# Mutations in a minibinder against an SsgA family regulator

A phenylalanine in a loop near the target's C terminus stands out in this site, with side chains from two binder helices gathered around it. The target is an SsgA family sporulation and cell division regulator from Amycolatopsis, and the binder is a 64-residue minibinder. All structures and binding effects described here are computed, not measured.

Target sequence: MTTIEFTVHVLVETGQAAVNGRYDAAEPYAISFGFPGADWAISRDMLAEALRDGQAGIGDVRVTARGDLITVGLSSPDGCGWVVFRRDDLAELVSRTFDTVRPGTEGDALDWSAAAEVFPGVSFR

Starting binder sequence: MKKLKKGISLVALKQIHMEAIKRIKDEDEKDKFLDQLEEVLRENGIDPEDFYEASKKYFAIFLN

Predicted structure:
Amino acid sequence: MTTIEFTVHVLVETGQAAVNGRYDAAEPYAISFGFPGADWAISRDMLAEALRDGQAGIGDVRVTARGDLITVGLSSPDGCGWVVFRRDDLAELVSRTFDTVRPGTEGDALDWSAAAEVFPGVSFR
Amino acid sequence: MKKLKKGISLVALKQIHMEAIKRIKDEDEKDKFLDQLEEVLRENGIDPEDFYEASKKYFAIFLN
Repeated sequence: MTTIEFTVHVLVETGQAAVNGRYDAAEPYAISFGFPGADWAISRDMLAEALRDGQAGIGDVRVTARGDLITVGLSSPDGCGWVVFRRDDLAELVSRTFDTVRPGTEGDALDWSAAAEVFPGVSFR
Repeated sequence: MKKLKKGISLVALKQIHMEAIKRIKDEDEKDKFLDQLEEVLRENGIDPEDFYEASKKYFAIFLN
């Protein structure tokens, strides 16, 4: 099992923060962040699209790129907020995740044995 | 990260949902999976409609 642990600097509503996070190859579509006051898992592909295309998302889940900054809109039981990343930091992180689990190979990275225990009698092969 | 019943995380469950739909070709087997998925979600206090609303690609999941 491969896990990347990382630290990124962000701007959140309460100010600047150094945020710890992780990427677990067994959960290849998501990157986990320990933001101040709230832990979040955010879609890798959505972040990559925003880095490539300048924006990504639909409805309440939106990411926008402007200059050197990437803003991720987040909704929680406590309300709505934003997290701002430096573009280069987020791009490097996403690149590391692509090196760990290549796009198109995510299904092979999942723990299907664990899935079978949760869904008895379902064949995933 | 919050663990659901049987030790699986909500994030892992989302990943399984996304990939299982691609892998299961038989419609009866797919229905069996979806029925069980709904049951897992309800057992853990998650409205299945909220879970399904997130697209495959556009999600941010609050963990705690």

In the starting design, the binder's first two helices meet target Phe119, Trp112, Phe124 and Tyr29, while its C-terminal strand pairs with the target strand around Trp40. Each mutant is built on, and compared with, the best design so far.

## p.Phe62Pro

For the p.Phe62Pro variant, predicted affinity holds about steady. In the binder's terminal strand, Phe62 rests against target Ala38, Trp40, Ser76 and Pro77, whereas proline reaches only Trp40. The ring's wider contacts therefore seem dispensable. The starting design stays.

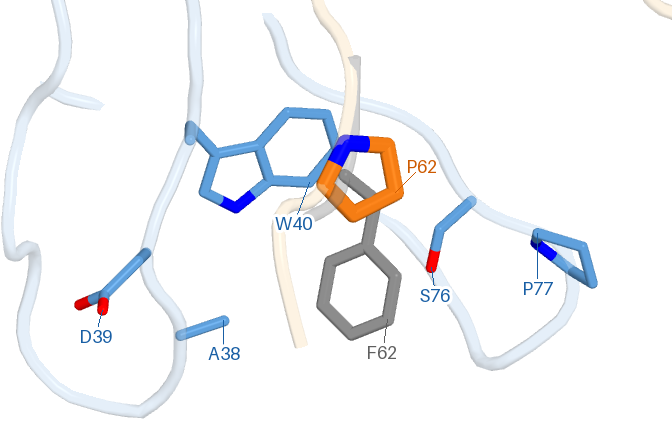
Close-up of p.Phe62Pro, with the old side chain gray, the new one orange, and target Ala38, Trp40, Ser76 and Pro77 blue. Only one of the repeated predictions is pictured each time, with dashes for its possible hydrogen bonds; a bond that most other predictions lack is treated as absent in the text.

## p.Arg23Asn + p.Phe62Leu

With p.Arg23Asn + p.Phe62Leu, the binding prediction is essentially unchanged. In the first helix, binder Arg23 forms a salt bridge with target Asp108, hydrogen-bonds to the Gly107 backbone and lies against Trp112; the shorter asparagine only grazes the target. Binder Leu62 keeps the contact with target Trp40. Neither original side chain appears essential, and the pair is not kept.

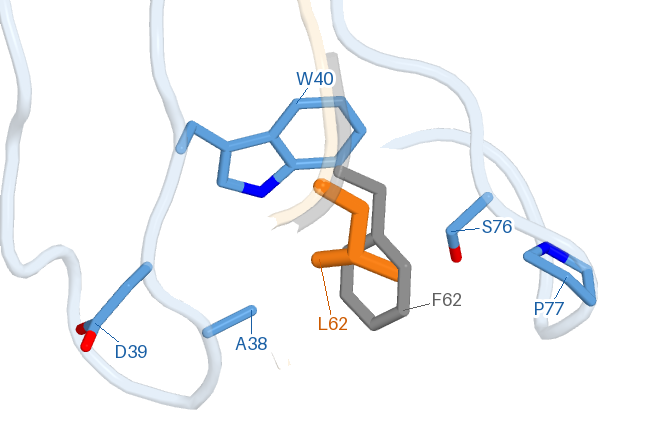
The p.Phe62Leu mutation beside target Ala38, Trp40, Ser76 and Pro77.

## p.Gln15Tyr + p.Ile24Val + p.Glu29Met + p.Asn64Tyr

This variant is modelled as a severely compromised binder and is dropped. Beforehand, binder Gln15, Glu29 and Asn64 hydrogen-bond to the target backbone at Tyr29, Ser123 and Asp39, respectively, and binder Ile24 touches target Phe124. Losing those polar links may matter, but the mutant cannot be placed reliably, and no single mutation can be blamed.

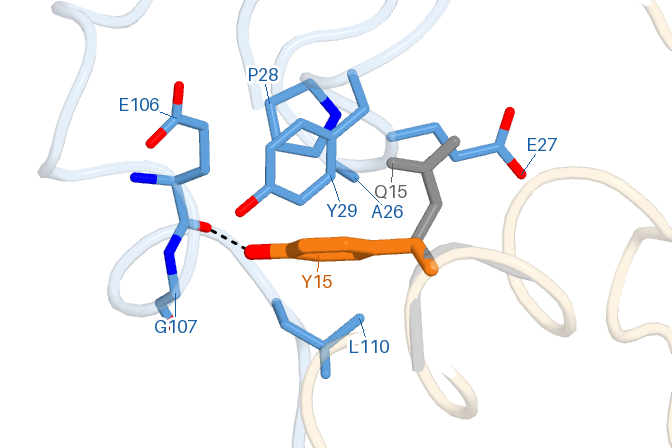
The p.Gln15Tyr mutation with target Glu27, Pro28, Tyr29 and Leu110.

## p.Gln36Phe

The model indicates that p.Gln36Phe weakens the interface. In the second helix, binder Gln36 lies against target Phe119 and hydrogen-bonds to the Pro120 backbone. Phenylalanine touches target Phe119, Pro120 and Val122 but cannot make that bond, and the added packing apparently fails to compensate. Glutamine stays.

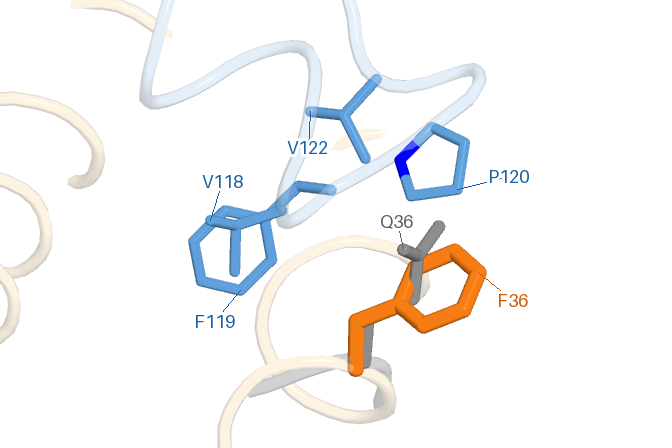
The p.Gln36Phe mutation beside target Phe119, Pro120 and Val122.

## p.Glu29Gln

For the p.Glu29Gln variant, predicted affinity improves. At this second-helix position, both glutamate and glutamine hydrogen-bond to the backbone of target Ser123, so the contacts do not explain the gain. A neutral amide, able to donate as well as accept hydrogen bonds, may suit this loop better. The mutation is carried forward.

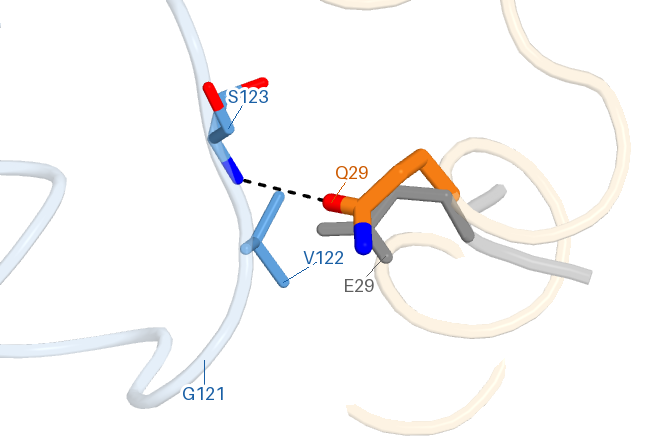
The p.Glu29Gln mutation beside target Gly121, Val122 and Ser123.

## p.Lys6Leu + p.Glu19Arg

With p.Lys6Leu + p.Glu19Arg, predicted binding is greatly weakened relative to the best design so far. Binder Lys6, in a loop, originally touches target Val118, while Glu19 in the first helix hydrogen-bonds to target Tyr29 and sits among Gly107, Leu110 and Trp112. Arginine may fit poorly in that largely nonpolar space, although its effect is not isolated and no dependable complex emerges. Both mutations are discarded.

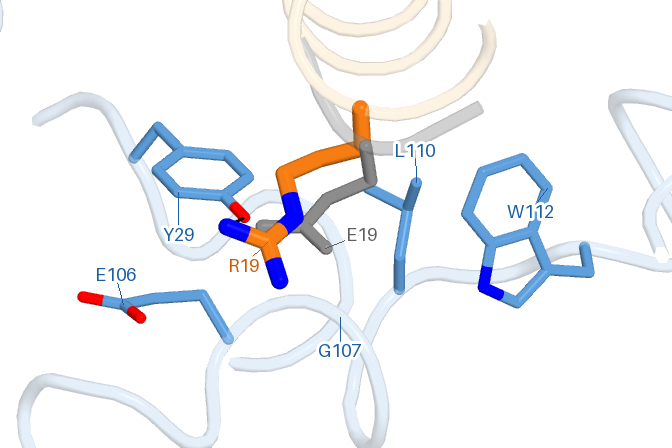
The p.Glu19Arg mutation among target Tyr29, Glu106, Leu110 and Trp112.

## p.Leu13Arg + p.Lys32Gln + p.Val40Phe + p.Phe59His

This variant behaves in the prediction as a far poorer binder, with no settled position on the target. In the parent, binder Leu13 contacts target Phe119 and binder Val40 skims it. Binder Lys32 bonds to the target Gly121 backbone, and binder Phe59 covers target Tyr29, Ala30 and Ser43. Burying a charge beside Phe119 is one plausible cause among several. The set is rejected.

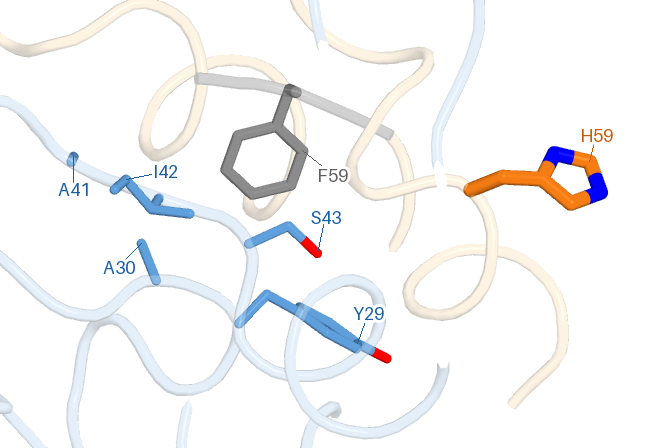
The p.Phe59His mutation, overlaid on the earlier design's pose, with target Tyr29, Ala30 and Ser43.

## p.Gln15Phe + p.Ala20Trp + p.Gln29Ile + p.Phe62Ile

The model indicates that this combination sharply weakens the interface and leaves its geometry uncertain. The replacements at binder positions 15 and 29 cannot reproduce glutamine's hydrogen bonds to target Tyr29 and Ser123. Tryptophan may also crowd the spot where binder Ala20 meets target Trp112 and Phe124. These effects cannot be separated from the loss of binder Phe62 against target Ala38 and Trp40. Nothing is retained.

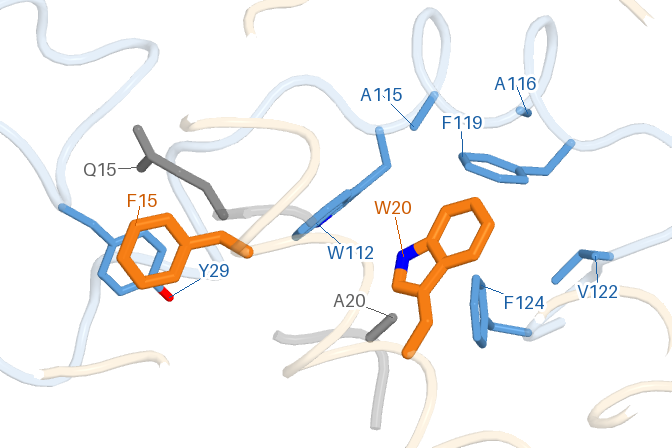
The p.Ala20Trp + p.Gln15Phe mutations with target Tyr29, Trp112, Phe119 and Phe124.

## p.Ala12Trp + p.Val40Ile

For the p.Ala12Trp + p.Val40Ile variant, computed affinity improves. In the first helix, binder Ala12 scarcely reaches target Glu27, whereas tryptophan spreads across Glu27, Ala114, Ala115 and Val118 and bonds to Glu27 through its backbone. In the second helix, binder Ile40 turns a glancing contact with target Phe119 into steady packing. Both mutations plausibly bury more nonpolar surface, though their shares are unknown. Both are carried forward.

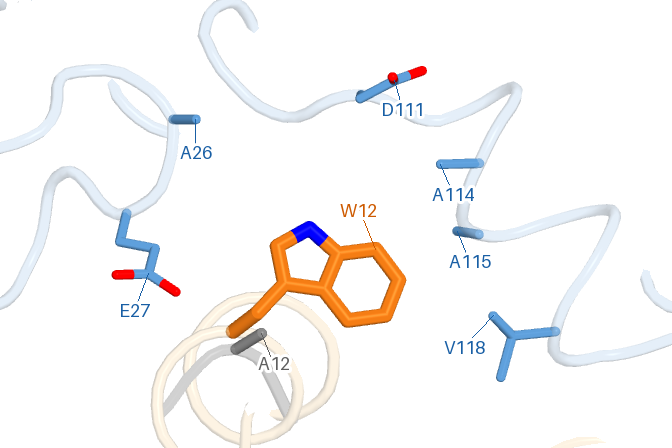
The p.Ala12Trp mutation with target Glu27, Ala114, Ala115 and Val118.

## p.Trp12Arg + p.Glu19Lys + p.Gln29Met + p.Gln36His

With these mutations, predicted binding falls far below that of the best design so far, which stays. The binder loses the Trp12 ring over target Ala114, Ala115 and Val118, and reverses the charge at position 19 beside target Trp112. It also gives up the glutamines that bond to target Ser123 and Pro120. The new arrangement is too uncertain to show which change matters most.

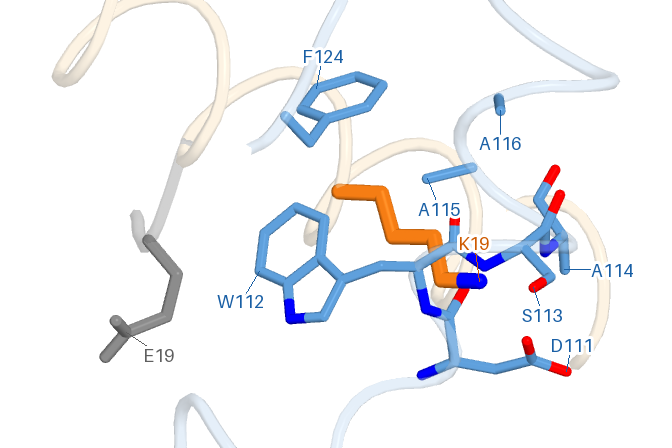
The p.Glu19Lys mutation, overlaid on the earlier design's pose, with target Trp112, Ala115 and Phe124.

## p.Trp12Glu + p.Lys32Leu + p.Phe59Tyr + p.Ala60Gly

This variant is modelled as a much weaker binder and is set aside. Glutamate replaces binder Trp12 close to target Glu27, where like charges could repel. Glycine may loosen the binder strand where Ala60 meets target Trp40 and Val61. Binder Lys32, beside target Gly121, and binder Phe59, beside target Tyr29, change too. Without a trustworthy structure, the cause remains open.

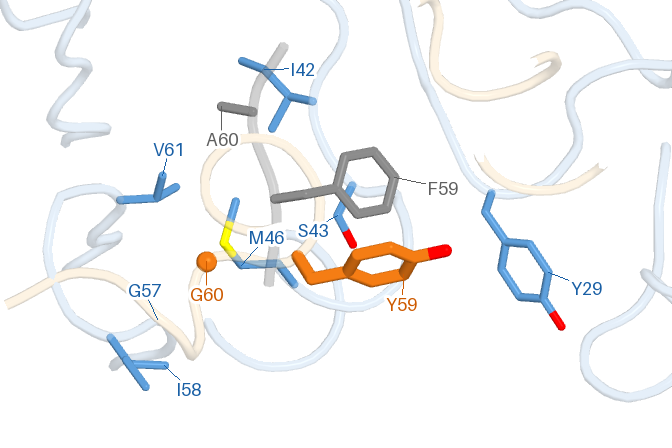
The p.Phe59Tyr + p.Ala60Gly mutations, overlaid on the earlier design's pose, with target Tyr29, Ser43 and Val61.

## p.Ile21Met

The model indicates that p.Ile21Met leaves the interface intact. Neither side chain at this first-helix position makes lasting contact with the target, consistent with the neutral result. Isoleucine stays.

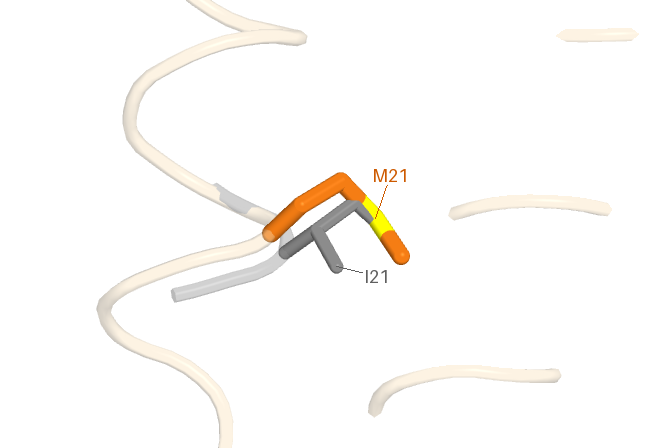
The p.Ile21Met mutation, with no target residue near enough to be drawn.

## p.Met18Ile + p.Glu19Ala + p.Tyr58Arg + p.Phe59Tyr

For this variant, predicted affinity improves. In the loop before the binder's terminal strand, Arg58 replaces tyrosine's hydrogen bond to target Glu49 with a salt bridge, keeping contact with target Met46 but leaving Gly57 and Ile58. Binder Tyr59 trades packing against target Tyr29 for a hydrogen bond to its backbone and preserves the backbone pairing with target Ser43.

In the first helix, binder Ile18 touches target Tyr29 as methionine does. Binder Ala19 loses glutamate's bond to Tyr29 and touches only target Trp112, but it removes a negative charge near target Glu106. Better charge matching may contribute to the gain, although no mutation is isolated. All four are carried forward.

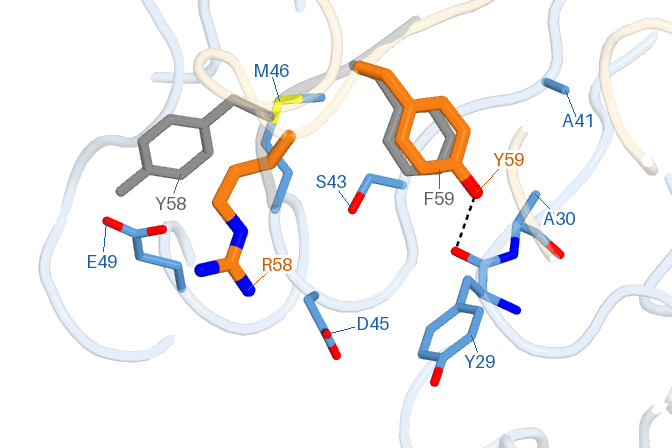
The p.Phe59Tyr + p.Tyr58Arg mutations with target Tyr29, Ser43, Met46 and Glu49.

## p.Lys32Leu

With p.Lys32Leu, the binding prediction is about level with the best design so far. In the second helix, leucine loses lysine's hydrogen bond to the target Gly121 backbone but lies against Gly121 and Val122. Binder Gln29 picks up a bond to that backbone, which may compensate. Lysine stays.

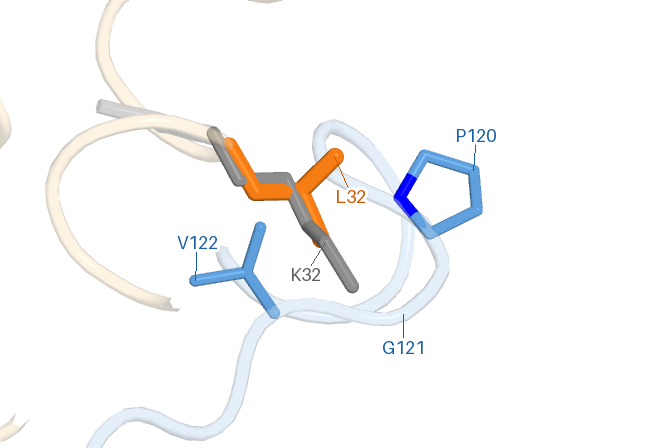
The p.Lys32Leu mutation beside target Pro120, Gly121 and Val122.

## p.Ala20Gly + p.Lys30Arg

Variant p.Ala20Gly + p.Lys30Arg is predicted to bind much like the best design so far. Binder Ala20 nestles against target Trp112 and Phe124, whereas glycine only brushes Trp112, so the methyl group seems to add little. Binder position 30, in the second helix, has no persistent target contact in either form. The pair is not kept.

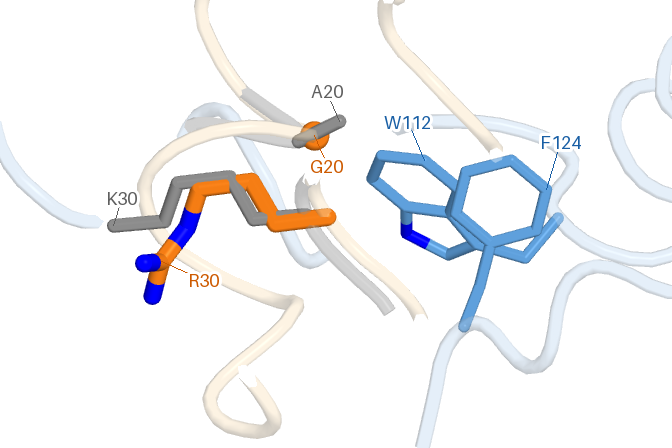
The p.Ala20Gly + p.Lys30Arg mutations with target Trp112 and Phe124.

## p.Glu53Tyr

The model indicates that p.Glu53Tyr leaves the interface about as strong as before. In the third helix, binder Glu53 hardly reaches target Ile58, while tyrosine lies against Ile58 and Gly59. The extra contact, perhaps too peripheral to matter, brings no clear benefit, and glutamate stays.

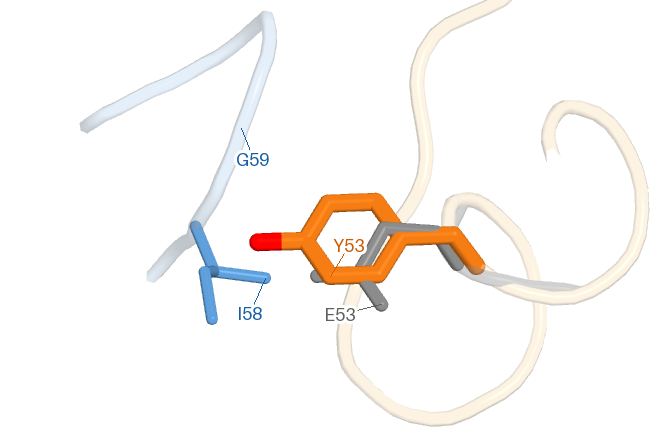
The p.Glu53Tyr mutation beside target Ile58 and Gly59.

## p.Gln15Ile + p.Lys57His + p.Arg58Glu + p.Phe62Leu

For this variant, predicted affinity declines steeply. Binder Glu58 puts a negative charge beside target Glu49 in place of a salt bridge, and binder Ile15 loses the hydrogen bond to the target Tyr29 backbone. Binder His57 gains backbone bonds to target Ser43 and Met46, while binder Leu62, tolerated earlier, still touches target Trp40. The changes at positions 58 and 15 are the likeliest causes, though neither is tested alone. The set is rejected.

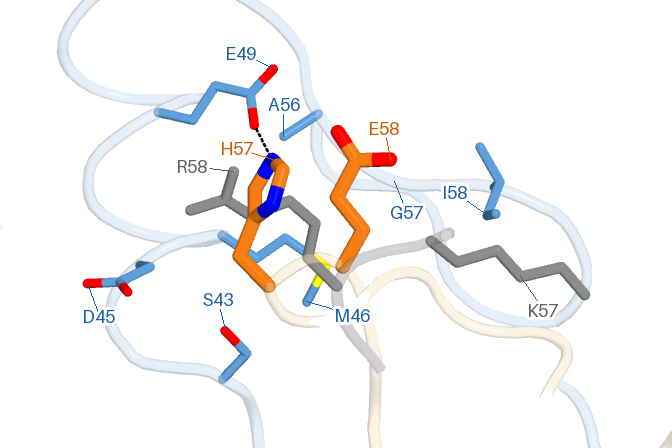
The p.Arg58Glu + p.Lys57His mutations with target Ser43, Met46, Glu49 and Gly57.

## The resulting design

The overall best design carries p.Ala12Trp + p.Met18Ile + p.Glu19Ala + p.Glu29Gln + p.Val40Ile + p.Tyr58Arg + p.Phe59Tyr. It is predicted to bind far better than the starting design, and its interface is modelled with confidence.

Final binder sequence: MKKLKKGISLVWLKQIHIAAIKRIKDEDQKDKFLDQLEEILRENGIDPEDFYEASKKRYAIFLN

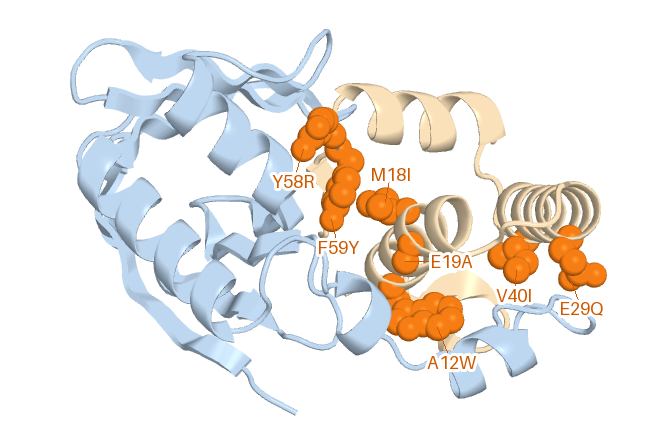
The whole final complex, with the target pale blue, the binder pale orange and the side chains that differ from the start as orange spheres.

## What this target wants from a binder

The predictions favor nonpolar cover over the target's C-terminal region. Binder Leu13, Phe33, Leu37 and Ile40 surround target Phe119, and a large aromatic residue at binder position 12 spans target Ala114, Ala115 and Val118. Binder Ile16 and the small Ala19 and Ala20 meet target Trp112.

Around this core, they favor neutral polar side chains that reach the target backbone: binder Gln15 and Tyr59 at target Tyr29, binder Gln29 at target Ser123, and binder Gln36 at target Pro120. Single mutations support the glutamines at positions 29 and 36, while the other preferences rest on combined mutations or contacts alone. The favored design also places a positive residue at binder position 58, opposite target Glu49, and pairs the backbone of binder positions 59, 61 and 63 with target Ser43, Ala41 and Asp39.

Binder positions 21, 23, 30, 32, 53 and 62 each tolerate a change without predicted gain, so more contact is not always useful. The predictions argue against phenylalanine at binder position 36. Less directly, they also disfavor charges at 12 or 13, long basic side chains at 19, bulk at 20, nonpolar or aromatic replacements for the amides at 15 and 29, and an acid at 58.